Engineer: The surface this antibody Fv covers is a largely acidic stretch of helix, strand and loop on CopZ, a copper chaperone from Bacillales.

The target sequence is: MEKITLEVKGMSCGHCVKAVESNVGALNGVEMVKVHLTEGLVDIDFNPDMVTLNQIKDTIDDQGYDVEGERVRA

The starting Fv, our first template, is: VH: QVQLVQSGAEVKKPGASVKVSCKGSGYTFTSIKLHWVRQAPGQRLEWIGEIRVAYGGTKYNQKFKGRVTLTVDISASTAYMELSSLRSEDTAVYYCARLRKNDPDDIWGQGTLVTVSS VL: DVVMTQSPLSLPVTPGEPASISCRSSQSLVNKNGLTFLNWYLQKPGQSPQLLIYGASNRASGVPDRFSGSGSGTDFTLKISRVEAEDVGVYYCMQNVQTPITFGQGTKVEIK

Co-folded model of the target and the binder:
Amino acid sequence: MEKITLEVKGMSCGHCVKAVESNVGALNGVEMVKVHLTEGLVDIDFNPDMVTLNQIKDTIDDQGYDVEGERVRA
Amino acid sequence: QVQLVQSGAEVKKPGASVKVSCKGSGYTFTSIKLHWVRQAPGQRLEWIGEIRVAYGGTKYNQKFKGRVTLTVDISASTAYMELSSLRSEDTAVYYCARLRKNDPDDIWGQGTLVTVSS
Amino acid sequence: DVVMTQSPLSLPVTPGEPASISCRSSQSLVNKNGLTFLNWYLQKPGQSPQLLIYGASNRASGVPDRFSGSGSGTDFTLKISRVEAEDVGVYYCMQNVQTPITFGQGTKVEIK
Repeated sequence: MEKITLEVKGMSCGHCVKAVESNVGALNGVEMVKVHLTEGLVDIDFNPDMVTLNQIKDTIDDQGYDVEGERVRA
Repeated sequence: QVQLVQSGAEVKKPGASVKVSCKGSGYTFTSIKLHWVRQAPGQRLEWIGEIRVAYGGTKYNQKFKGRVTLTVDISASTAYMELSSLRSEDTAVYYCARLRKNDPDDIWGQGTLVTVSS
Repeated sequence: DVVMTQSPLSLPVTPGEPASISCRSSQSLVNKNGLTFLNWYLQKPGQSPQLLIYGASNRASGVPDRFSGSGSGTDFTLKISRVEAEDVGVYYCMQNVQTPITFGQGTKVEIK
């Protein structure tokens, strides 16, 4: 189980939270996703044996947002 | 401030390969998705593909399938585009760029002229 | 592939007068979340493309307010309210709703 925070730009609309949380949360291997809209951050807990970070980033890209950074969470 | 600086002009013969470099600077380089775009003389811009710098995930325009390879050297902060089996119609200026979907800022390299002539 | 079609392809203008460029896409550039992925670029002679408009209607950083974008779905317009000499070059529309990313043919704007 890996815990990461992604820095995401372009999340300015009111439904961005649902778009990201629903689509990332639907990925097999993602256990938690939480958007912090004001900070432009997305927290994700995932199983790297089931889903890759590139797949998660691509899912966010497909919603129309740009992933610009990542941090490991303890 | 992020910058993209590309390698210099190249002259190649048909059938050869070319490898264009794109060196990034600034604290966000390793987190970006980098695109490659070319422009033949008098023609429109044409997307070649994209690569996620930190993880090497790629997507390619199917027009170039089998001839283009995108790679990254993270330690050198440098991305590469290699195009093989060159033809005269591959003569173009090749750009690396950070293209954003819904954001006010793009970053483009200065371009690299690749000339393919017999 | 999404086909992008610009008109006109050549646009001679008199400084101080308005200019208008049309871009039409072969399919909608609006995603499921209501975001529009149509950008306008200016490529000045000898330079890399520079972003003018993103999301069909939003000006990029540092772009003068004489540039405006409008449209939705498949039909888009770039307007220059008062053309200046520095505005010469080739204007491209671009879609980034799906790969491959595709560009219009370009509209060459020049002073007559």

Analyst: Structures and outcomes here are all computed predictions, with no laboratory measurement behind them. HC and LC mark the binder's heavy and light chains, each numbered sequentially. The template is always the best design so far.

Engineer: The first design combines HC Arg52Tyr, HC Arg98Tyr and LC Leu35Met. HC Arg52 forms salt bridges with target Asp58 and Asp61, HC Arg98 pairs with target Glu68, and LC Leu35 rests on target Tyr65. True or false: these swaps strengthen binding.

Analyst: False; predicted binding is essentially unchanged, so the template stays. The tyrosines hydrogen-bond to target Asp58 and Glu68, and the methionine still meets target Tyr65. Those bonds, plus a new salt bridge from HC Lys59 to target Asp58, may offset the lost charge pairs.

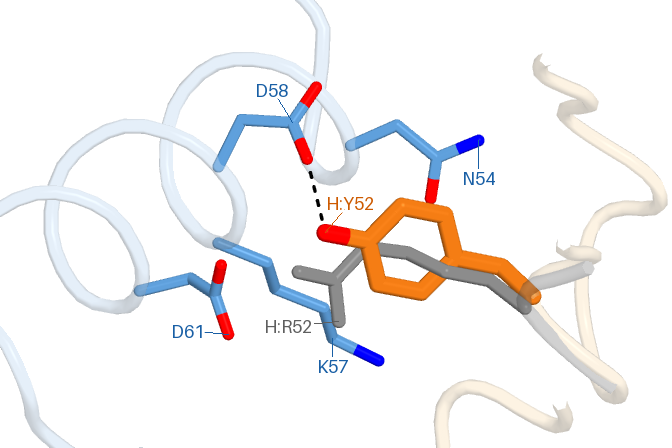
HC Arg52Tyr is shown with the old side chain gray, the new one orange, and target Asn54, Lys57, Asp58 and Asp61 blue. The close-ups each come from a single predicted structure, whose polar contacts are dashed; some don't hold up in repeat predictions, and the text doesn't count them.

Engineer: HC Arg100, in CDR-H3, lies against target Asp66 and forms a salt bridge with target Glu68. Is the interaction likely to be reinforced by HC Arg100Gly?

Analyst: No, likely left as is, and the swap is not kept. Glycine only grazes target Asp66, but HC Asp105 gains a salt bridge with target Lys9, which may compensate.

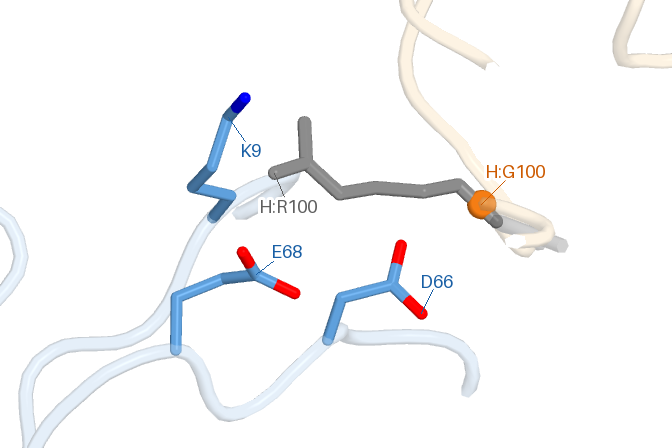
HC Arg100Gly is shown with target Lys9, Asp66 and Glu68.

Engineer: LC Asn33, in CDR-L1, touches target His15 and hydrogen-bonds to both the backbone and side chain of target Gln63. Classify LC Asn33Gly as affinity-enhancing, affinity-reducing or neutral.

Analyst: Affinity-reducing, by prediction. No reliable pose emerges, so the new contacts are unknown, though losing the amide's hydrogen bonds is a plausible cause.

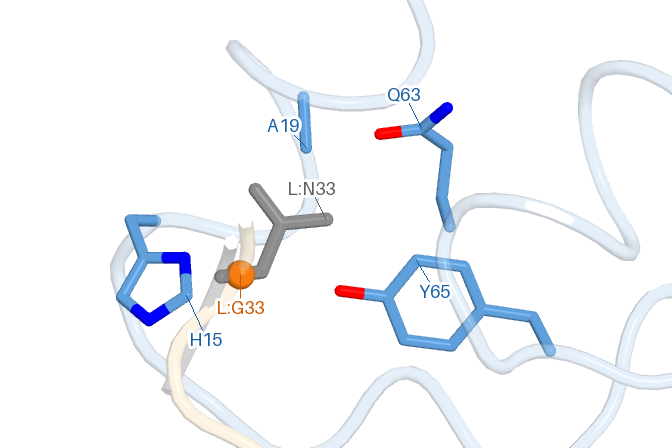
LC Asn33Gly is laid onto the template's pose beside target His15, Ala19, Gln63 and Tyr65.

Engineer: LC Asn33Ser puts a hydroxyl in place of that amide beside target Gln63. Does this variant bind more tightly than the template?

Analyst: No, it is predicted to bind less tightly. Again the pose is uncertain. Serine can hydrogen-bond, but may be too short to reproduce what asparagine does.

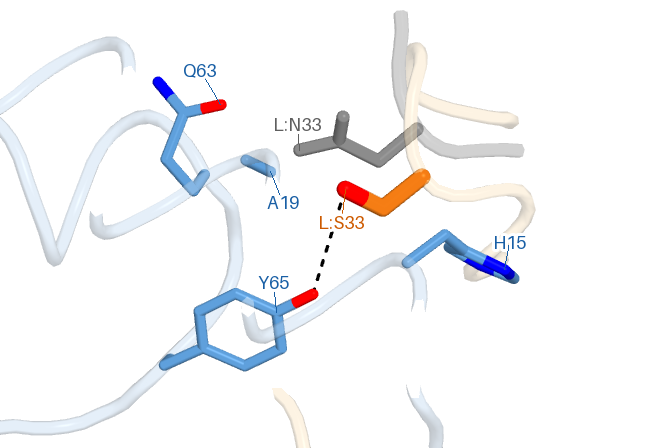
LC Asn33Ser appears with target His15, Ala19, Gln63 and Tyr65.

Engineer: HC Ser31, in CDR-H1, sits against target Glu68. True or false: HC Ser31Lys strengthens binding.

Analyst: False; modelled binding is about the same, and serine stays. The lysine lies on target Gly69 without forming a salt bridge, so its charge apparently goes unused.

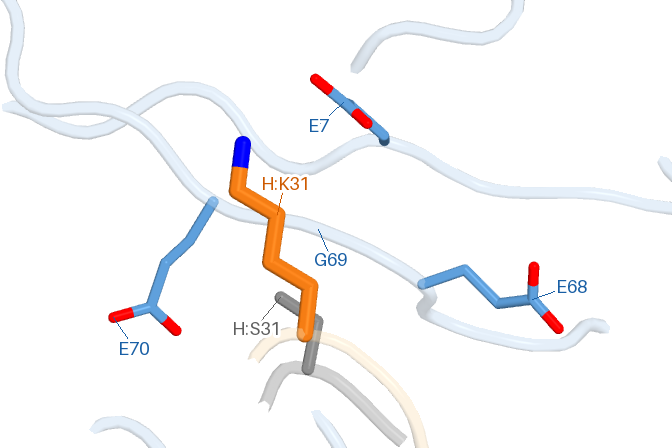
HC Ser31Lys is shown with target Glu7, Glu68, Gly69 and Glu70.

Engineer: At that same contact with target Glu68, is HC Ser31Val likely to reinforce the interaction?

Analyst: No, it is expected to undermine it. There is no dependable pose to explain why. Since the longer lysine is tolerated, valine's branching or lack of polarity seems a likelier problem than size.

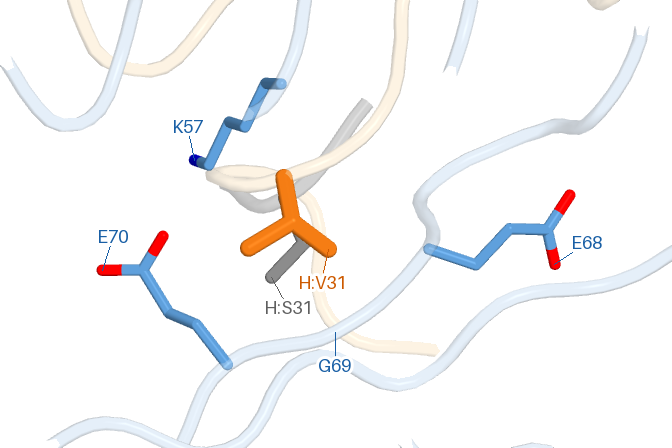
HC Ser31Val appears with target Lys57, Glu68, Gly69 and Glu70.

Engineer: HC Ala54, in CDR-H2, has no consistent contact with the target. How would you classify HC Ala54Asp?

Analyst: Affinity-enhancing in the prediction, and it becomes the template. The aspartate forms a salt bridge with target Lys57, which probably outweighs its closeness to the like charge of target Glu70. HC Arg52 trades its bridge to target Asp58 for a hydrogen bond to the backbone of target Val67, while HC Ile32 reaches target Glu68 and HC Arg100 reaches target Lys9.

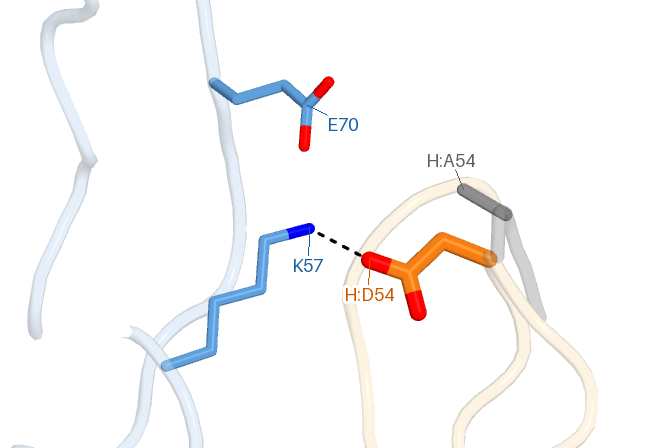
HC Ala54Asp is shown with target Lys57 and Glu70.

Engineer: HC Arg100 now touches target Lys9, a like charge, as well as target Asp66 and its salt-bridge partner Glu68. Does HC Arg100Asn bind more tightly than the template?

Analyst: No, less tightly, as computed. Asparagine keeps only target Asp66, and the new contacts of HC Ile32 and HC Arg52 disappear. Glycine is tolerated on the earlier template, so these wider losses may matter more than the missing charge.

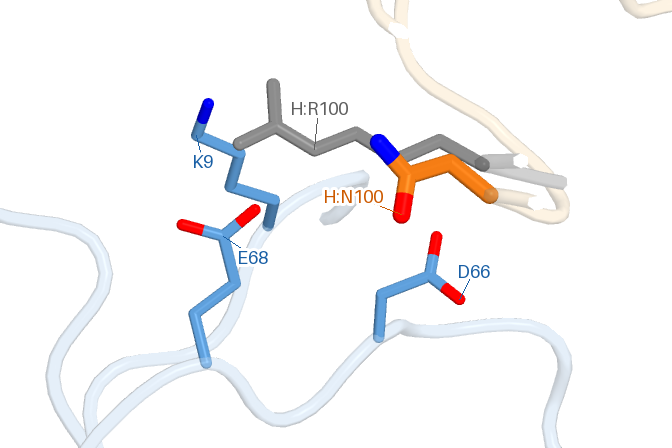
HC Arg100Asn appears with target Lys9, Asp66 and Glu68.

Engineer: HC Arg52 hydrogen-bonds to the backbone of target Val67. True or false: HC Arg52Gly strengthens binding.

Analyst: False; predicted binding gets far weaker. The complex cannot be placed with confidence. Given the earlier tolerance of tyrosine, a large side chain may support this part of the interface, and glycine may also loosen the loop.

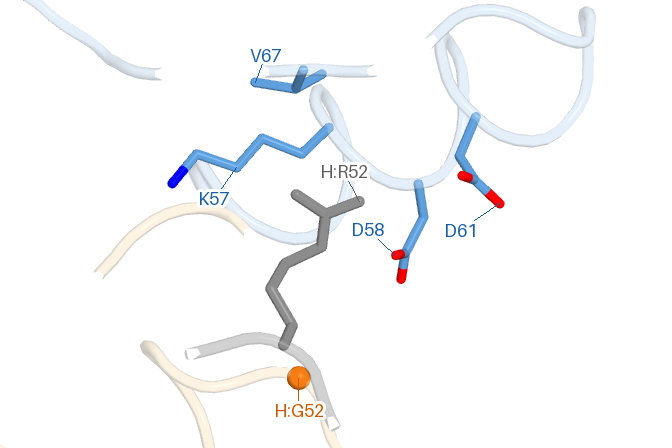
HC Arg52Gly is shown with target Lys57, Asp58, Asp61 and Val67.

Engineer: Now take HC Arg52Ser, HC Tyr55Ser and HC Arg100Phe together. On the target, the first position contacts Val67, the second Asn54, and the third Lys9, Asp66 and Glu68. Is the interaction likely to be reinforced?

Analyst: No, likely undermined, the prediction says. The serines make little or no contact. Phenylalanine covers target Lys9 and Asp66 but misses target Glu68, as HC Ser31 and HC Ile32 now do. Thinner packing is a plausible cause, though no single swap can be blamed.

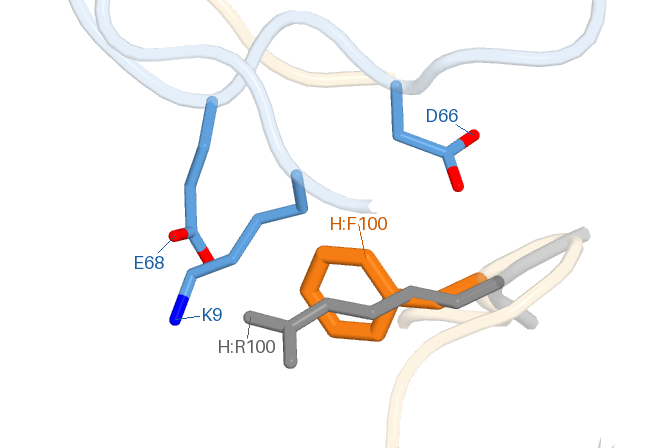
HC Arg100Phe appears with target Lys9, Asp66 and Glu68.

Engineer: HC Asp103 only brushes target Lys9 and Gly10. Is HC Asp103Pro affinity-enhancing, affinity-reducing or neutral?

Analyst: Affinity-reducing, as modelled. Proline makes no lasting contact, and HC Arg98 loses its salt bridge with target Glu68. The rigid ring may reshape CDR-H3, so even a marginal position can affect its neighbours.

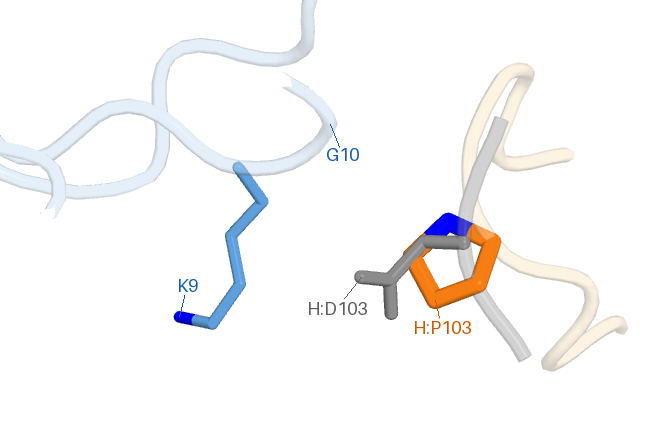
HC Asp103Pro is shown with target Lys9 and Gly10.

Engineer: HC Lys101 engages both the charge and backbone of target Asp61, lies on target Gly64, and hydrogen-bonds through its own backbone to target Asp66. Does HC Lys101Arg bind more tightly than the template?

Analyst: Yes, it is predicted to bind more tightly, and it is carried forward. Arginine keeps those contacts, adding a salt bridge with target Asp66 and a hydrogen bond to the backbone of target Tyr65. Its broad guanidinium group can probably serve more partners at once than lysine's single amine.

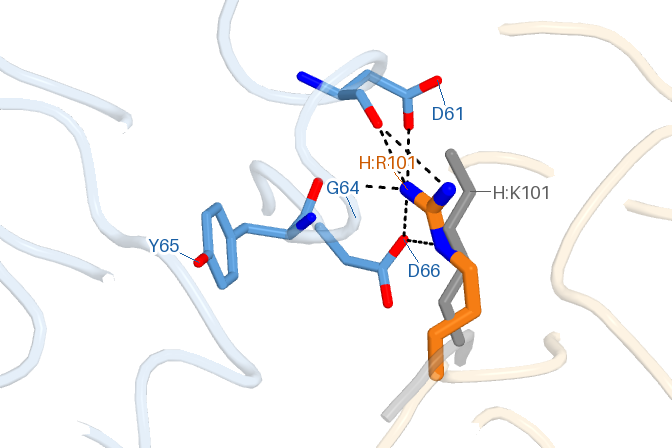
HC Lys101Arg appears with target Asp61, Gly64, Tyr65 and Asp66.

Engineer: Consider HC Arg100Tyr, HC Asp103Tyr and LC Phe37Leu. The arginine pairs with target Glu68 beside target Lys9, the aspartate skims target Lys9 and Gly10, and the phenylalanine touches target Gly64. True or false: these swaps strengthen binding.

Analyst: True, predicted binding improves, and all three enter the template. HC Tyr100 lies across target Lys9, Asp66 and Glu68, hydrogen-bonding to the last. HC Tyr103 also meets target Lys9, while LC Leu37 has no stable contact. HC Asn102 gains hydrogen bonds to target Gly10 and Ser12, and HC Ser31 gains one to the backbone of target Glu68, though HC Arg52 lets go of target Val67. Aromatic rings may suit target Lys9 better than a neighbouring positive charge, but the swaps' contributions cannot be separated.

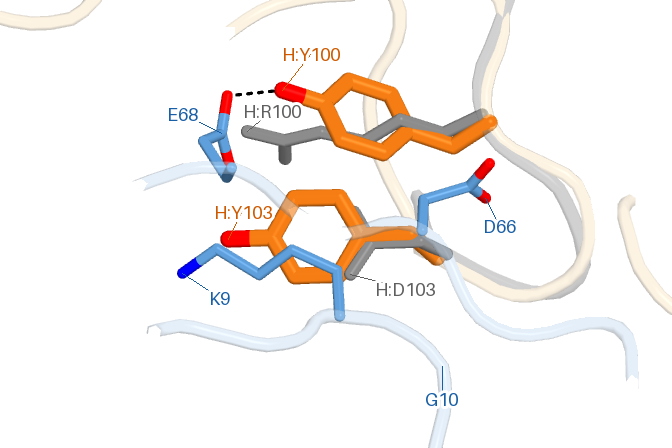
HC Arg100Tyr and HC Asp103Tyr are shown with target Lys9, Gly10, Asp66 and Glu68.

Engineer: HC Lys33 forms a salt bridge with target Asp61, HC Asn102 bonds to target Gly10 and Ser12, and LC Leu35 rests on target Tyr65. Are HC Lys33Gln, HC Asn102Leu and LC Leu35Phe together likely to reinforce the interaction?

Analyst: No, they are expected to undermine it severely. Glutamine loses the salt bridge, and leucine touches target Gly10 without either hydrogen bond. Phenylalanine reaches target Cys16 and Tyr65, but LC Asn31 loses its bond to the backbone of target Gln63. The added packing apparently cannot repay the combined polar losses.

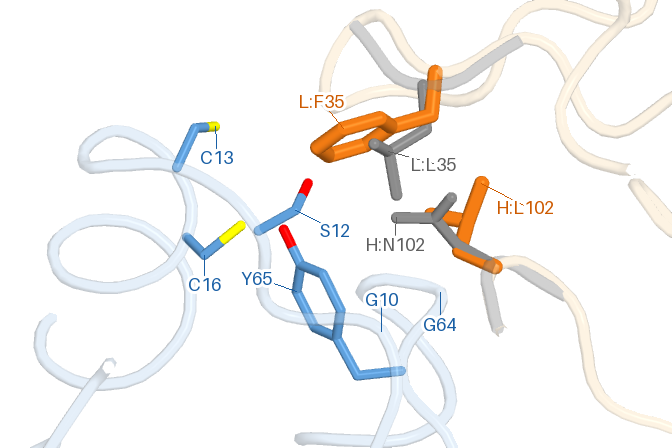
LC Leu35Phe and HC Asn102Leu appear with target Gly10, Ser12, Cys13, Cys16, Gly64 and Tyr65.

Engineer: HC Ile32 leans on target Glu68. How would you classify HC Ile32Arg?

Analyst: Affinity-reducing, by prediction. Arginine gains a salt bridge with target Asp66 and a hydrogen bond to the backbone of target Val67, yet HC Arg98 loses its bridge to target Glu68. Another positive residue may crowd an acidic patch that already has partners.

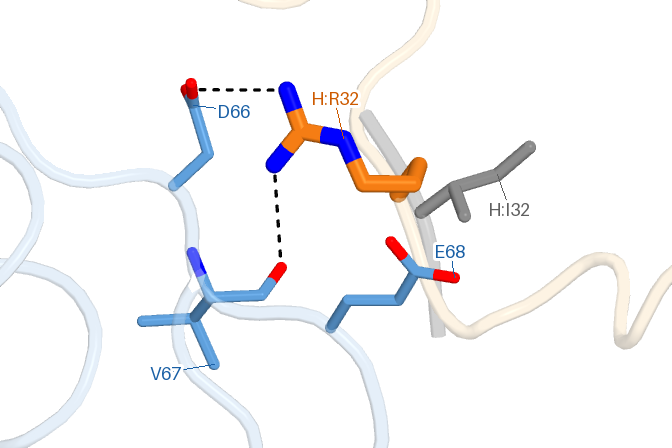
HC Ile32Arg is shown with target Asp66, Val67 and Glu68.

Engineer: Another design joins HC Arg98Ser, LC Asn33Gln and LC Leu35Asn. On the target, the arginine pairs with Glu68, the asparagine contacts His15 and Gln63, and the leucine meets Tyr65. Does it bind more tightly than the template?

Analyst: No, less tightly in the prediction. Serine falls out of contact, and the new asparagine scarcely reaches target Tyr65. Glutamine touches that tyrosine and bonds to the side chain of target Gln63, but both LC bonds to its backbone vanish. Any of these losses could contribute.

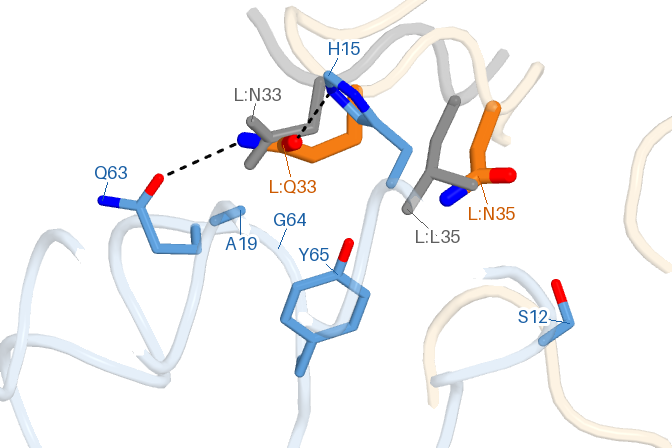
LC Asn33Gln and LC Leu35Asn appear with target Ser12, His15, Ala19, Gln63, Gly64 and Tyr65.

Engineer: HC Thr28, in CDR-H1, makes no regular contact with the target. True or false: HC Thr28Glu strengthens binding.

Analyst: False; computed binding is essentially unchanged, and threonine stays. Glutamate finds no partner either, which probably explains the indifference.

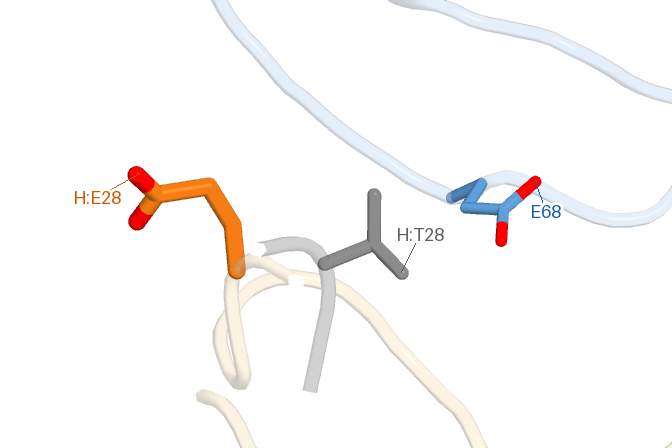
HC Thr28Glu is shown with target Glu68.

Engineer: What about HC Tyr100Arg, HC Asn102Gln and LC Lys32Ser? The tyrosine spans target Lys9, Asp66 and Glu68, the asparagine bonds to target Gly10 and Ser12, and the lysine lies along target Gln63. Is the interaction likely to be reinforced?

Analyst: No, it is predicted to be greatly undermined. Arginine restores a salt bridge with target Glu68 but lacks the ring's packing, glutamine touches target Gly10 without the hydrogen bonds, and serine hardly meets target Gln63. One charge pair seems a poor exchange for all that, though the blame cannot be divided.

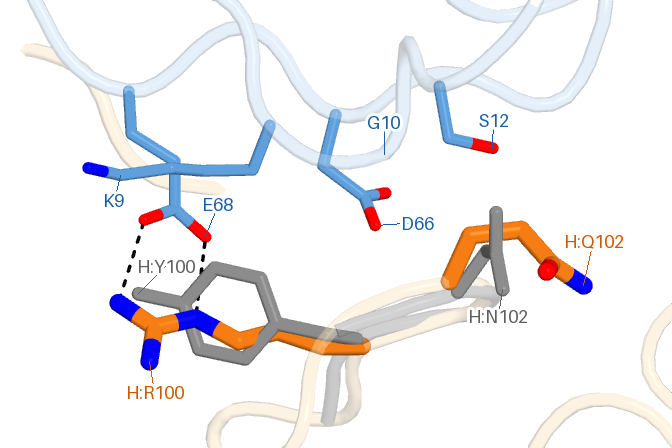
HC Tyr100Arg and HC Asn102Gln appear with target Lys9, Gly10, Ser12, Asp66 and Glu68.

Engineer: Which design is best overall?

Analyst: The template carrying HC Ala54Asp, HC Arg100Tyr, HC Lys101Arg, HC Asp103Tyr and LC Phe37Leu. It is predicted to be far better than the start, with moderate confidence in its interface.

Its sequence is: VH: QVQLVQSGAEVKKPGASVKVSCKGSGYTFTSIKLHWVRQAPGQRLEWIGEIRVDYGGTKYNQKFKGRVTLTVDISASTAYMELSSLRSEDTAVYYCARLYRNYPDDIWGQGTLVTVSS VL: DVVMTQSPLSLPVTPGEPASISCRSSQSLVNKNGLTLLNWYLQKPGQSPQLLIYGASNRASGVPDRFSGSGSGTDFTLKISRVEAEDVGVYYCMQNVQTPITFGQGTKVEIK

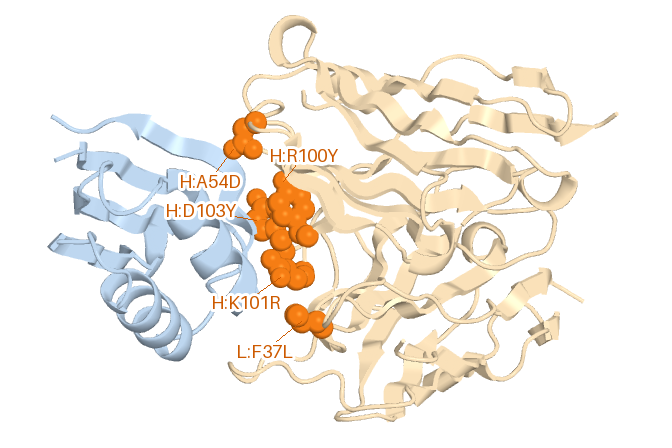
The whole complex shows the target in pale blue and the binder in pale orange, with side chains that differ from the start as orange spheres.

Engineer: So what does this target want from a binder?

Analyst: The predictions favor charges with specific partners. Arginine at HC 101 spans target Asp61 and Asp66, and aspartate at HC 54 pairs with target Lys57; each helps as a single swap. HC Lys33 and HC Arg98 complete the network at target Asp61 and Glu68.

They also favor asparagine at LC 33 for hydrogen bonds to target Gln63, and a large side chain at HC 52. Evidence from combined swaps, which is less direct, supports tyrosines at HC 100 and 103 around target Lys9, asparagine at HC 102 beside target Gly10 and Ser12, and a nonpolar side chain at LC 35 against target Tyr65.

They disfavor very small residues at HC 52 or LC 33, valine at HC 31, proline at HC 103 and arginine at HC 32. Acidic as this surface is, extra positive charge is not expected to help where it finds no partner or disturbs an existing pair.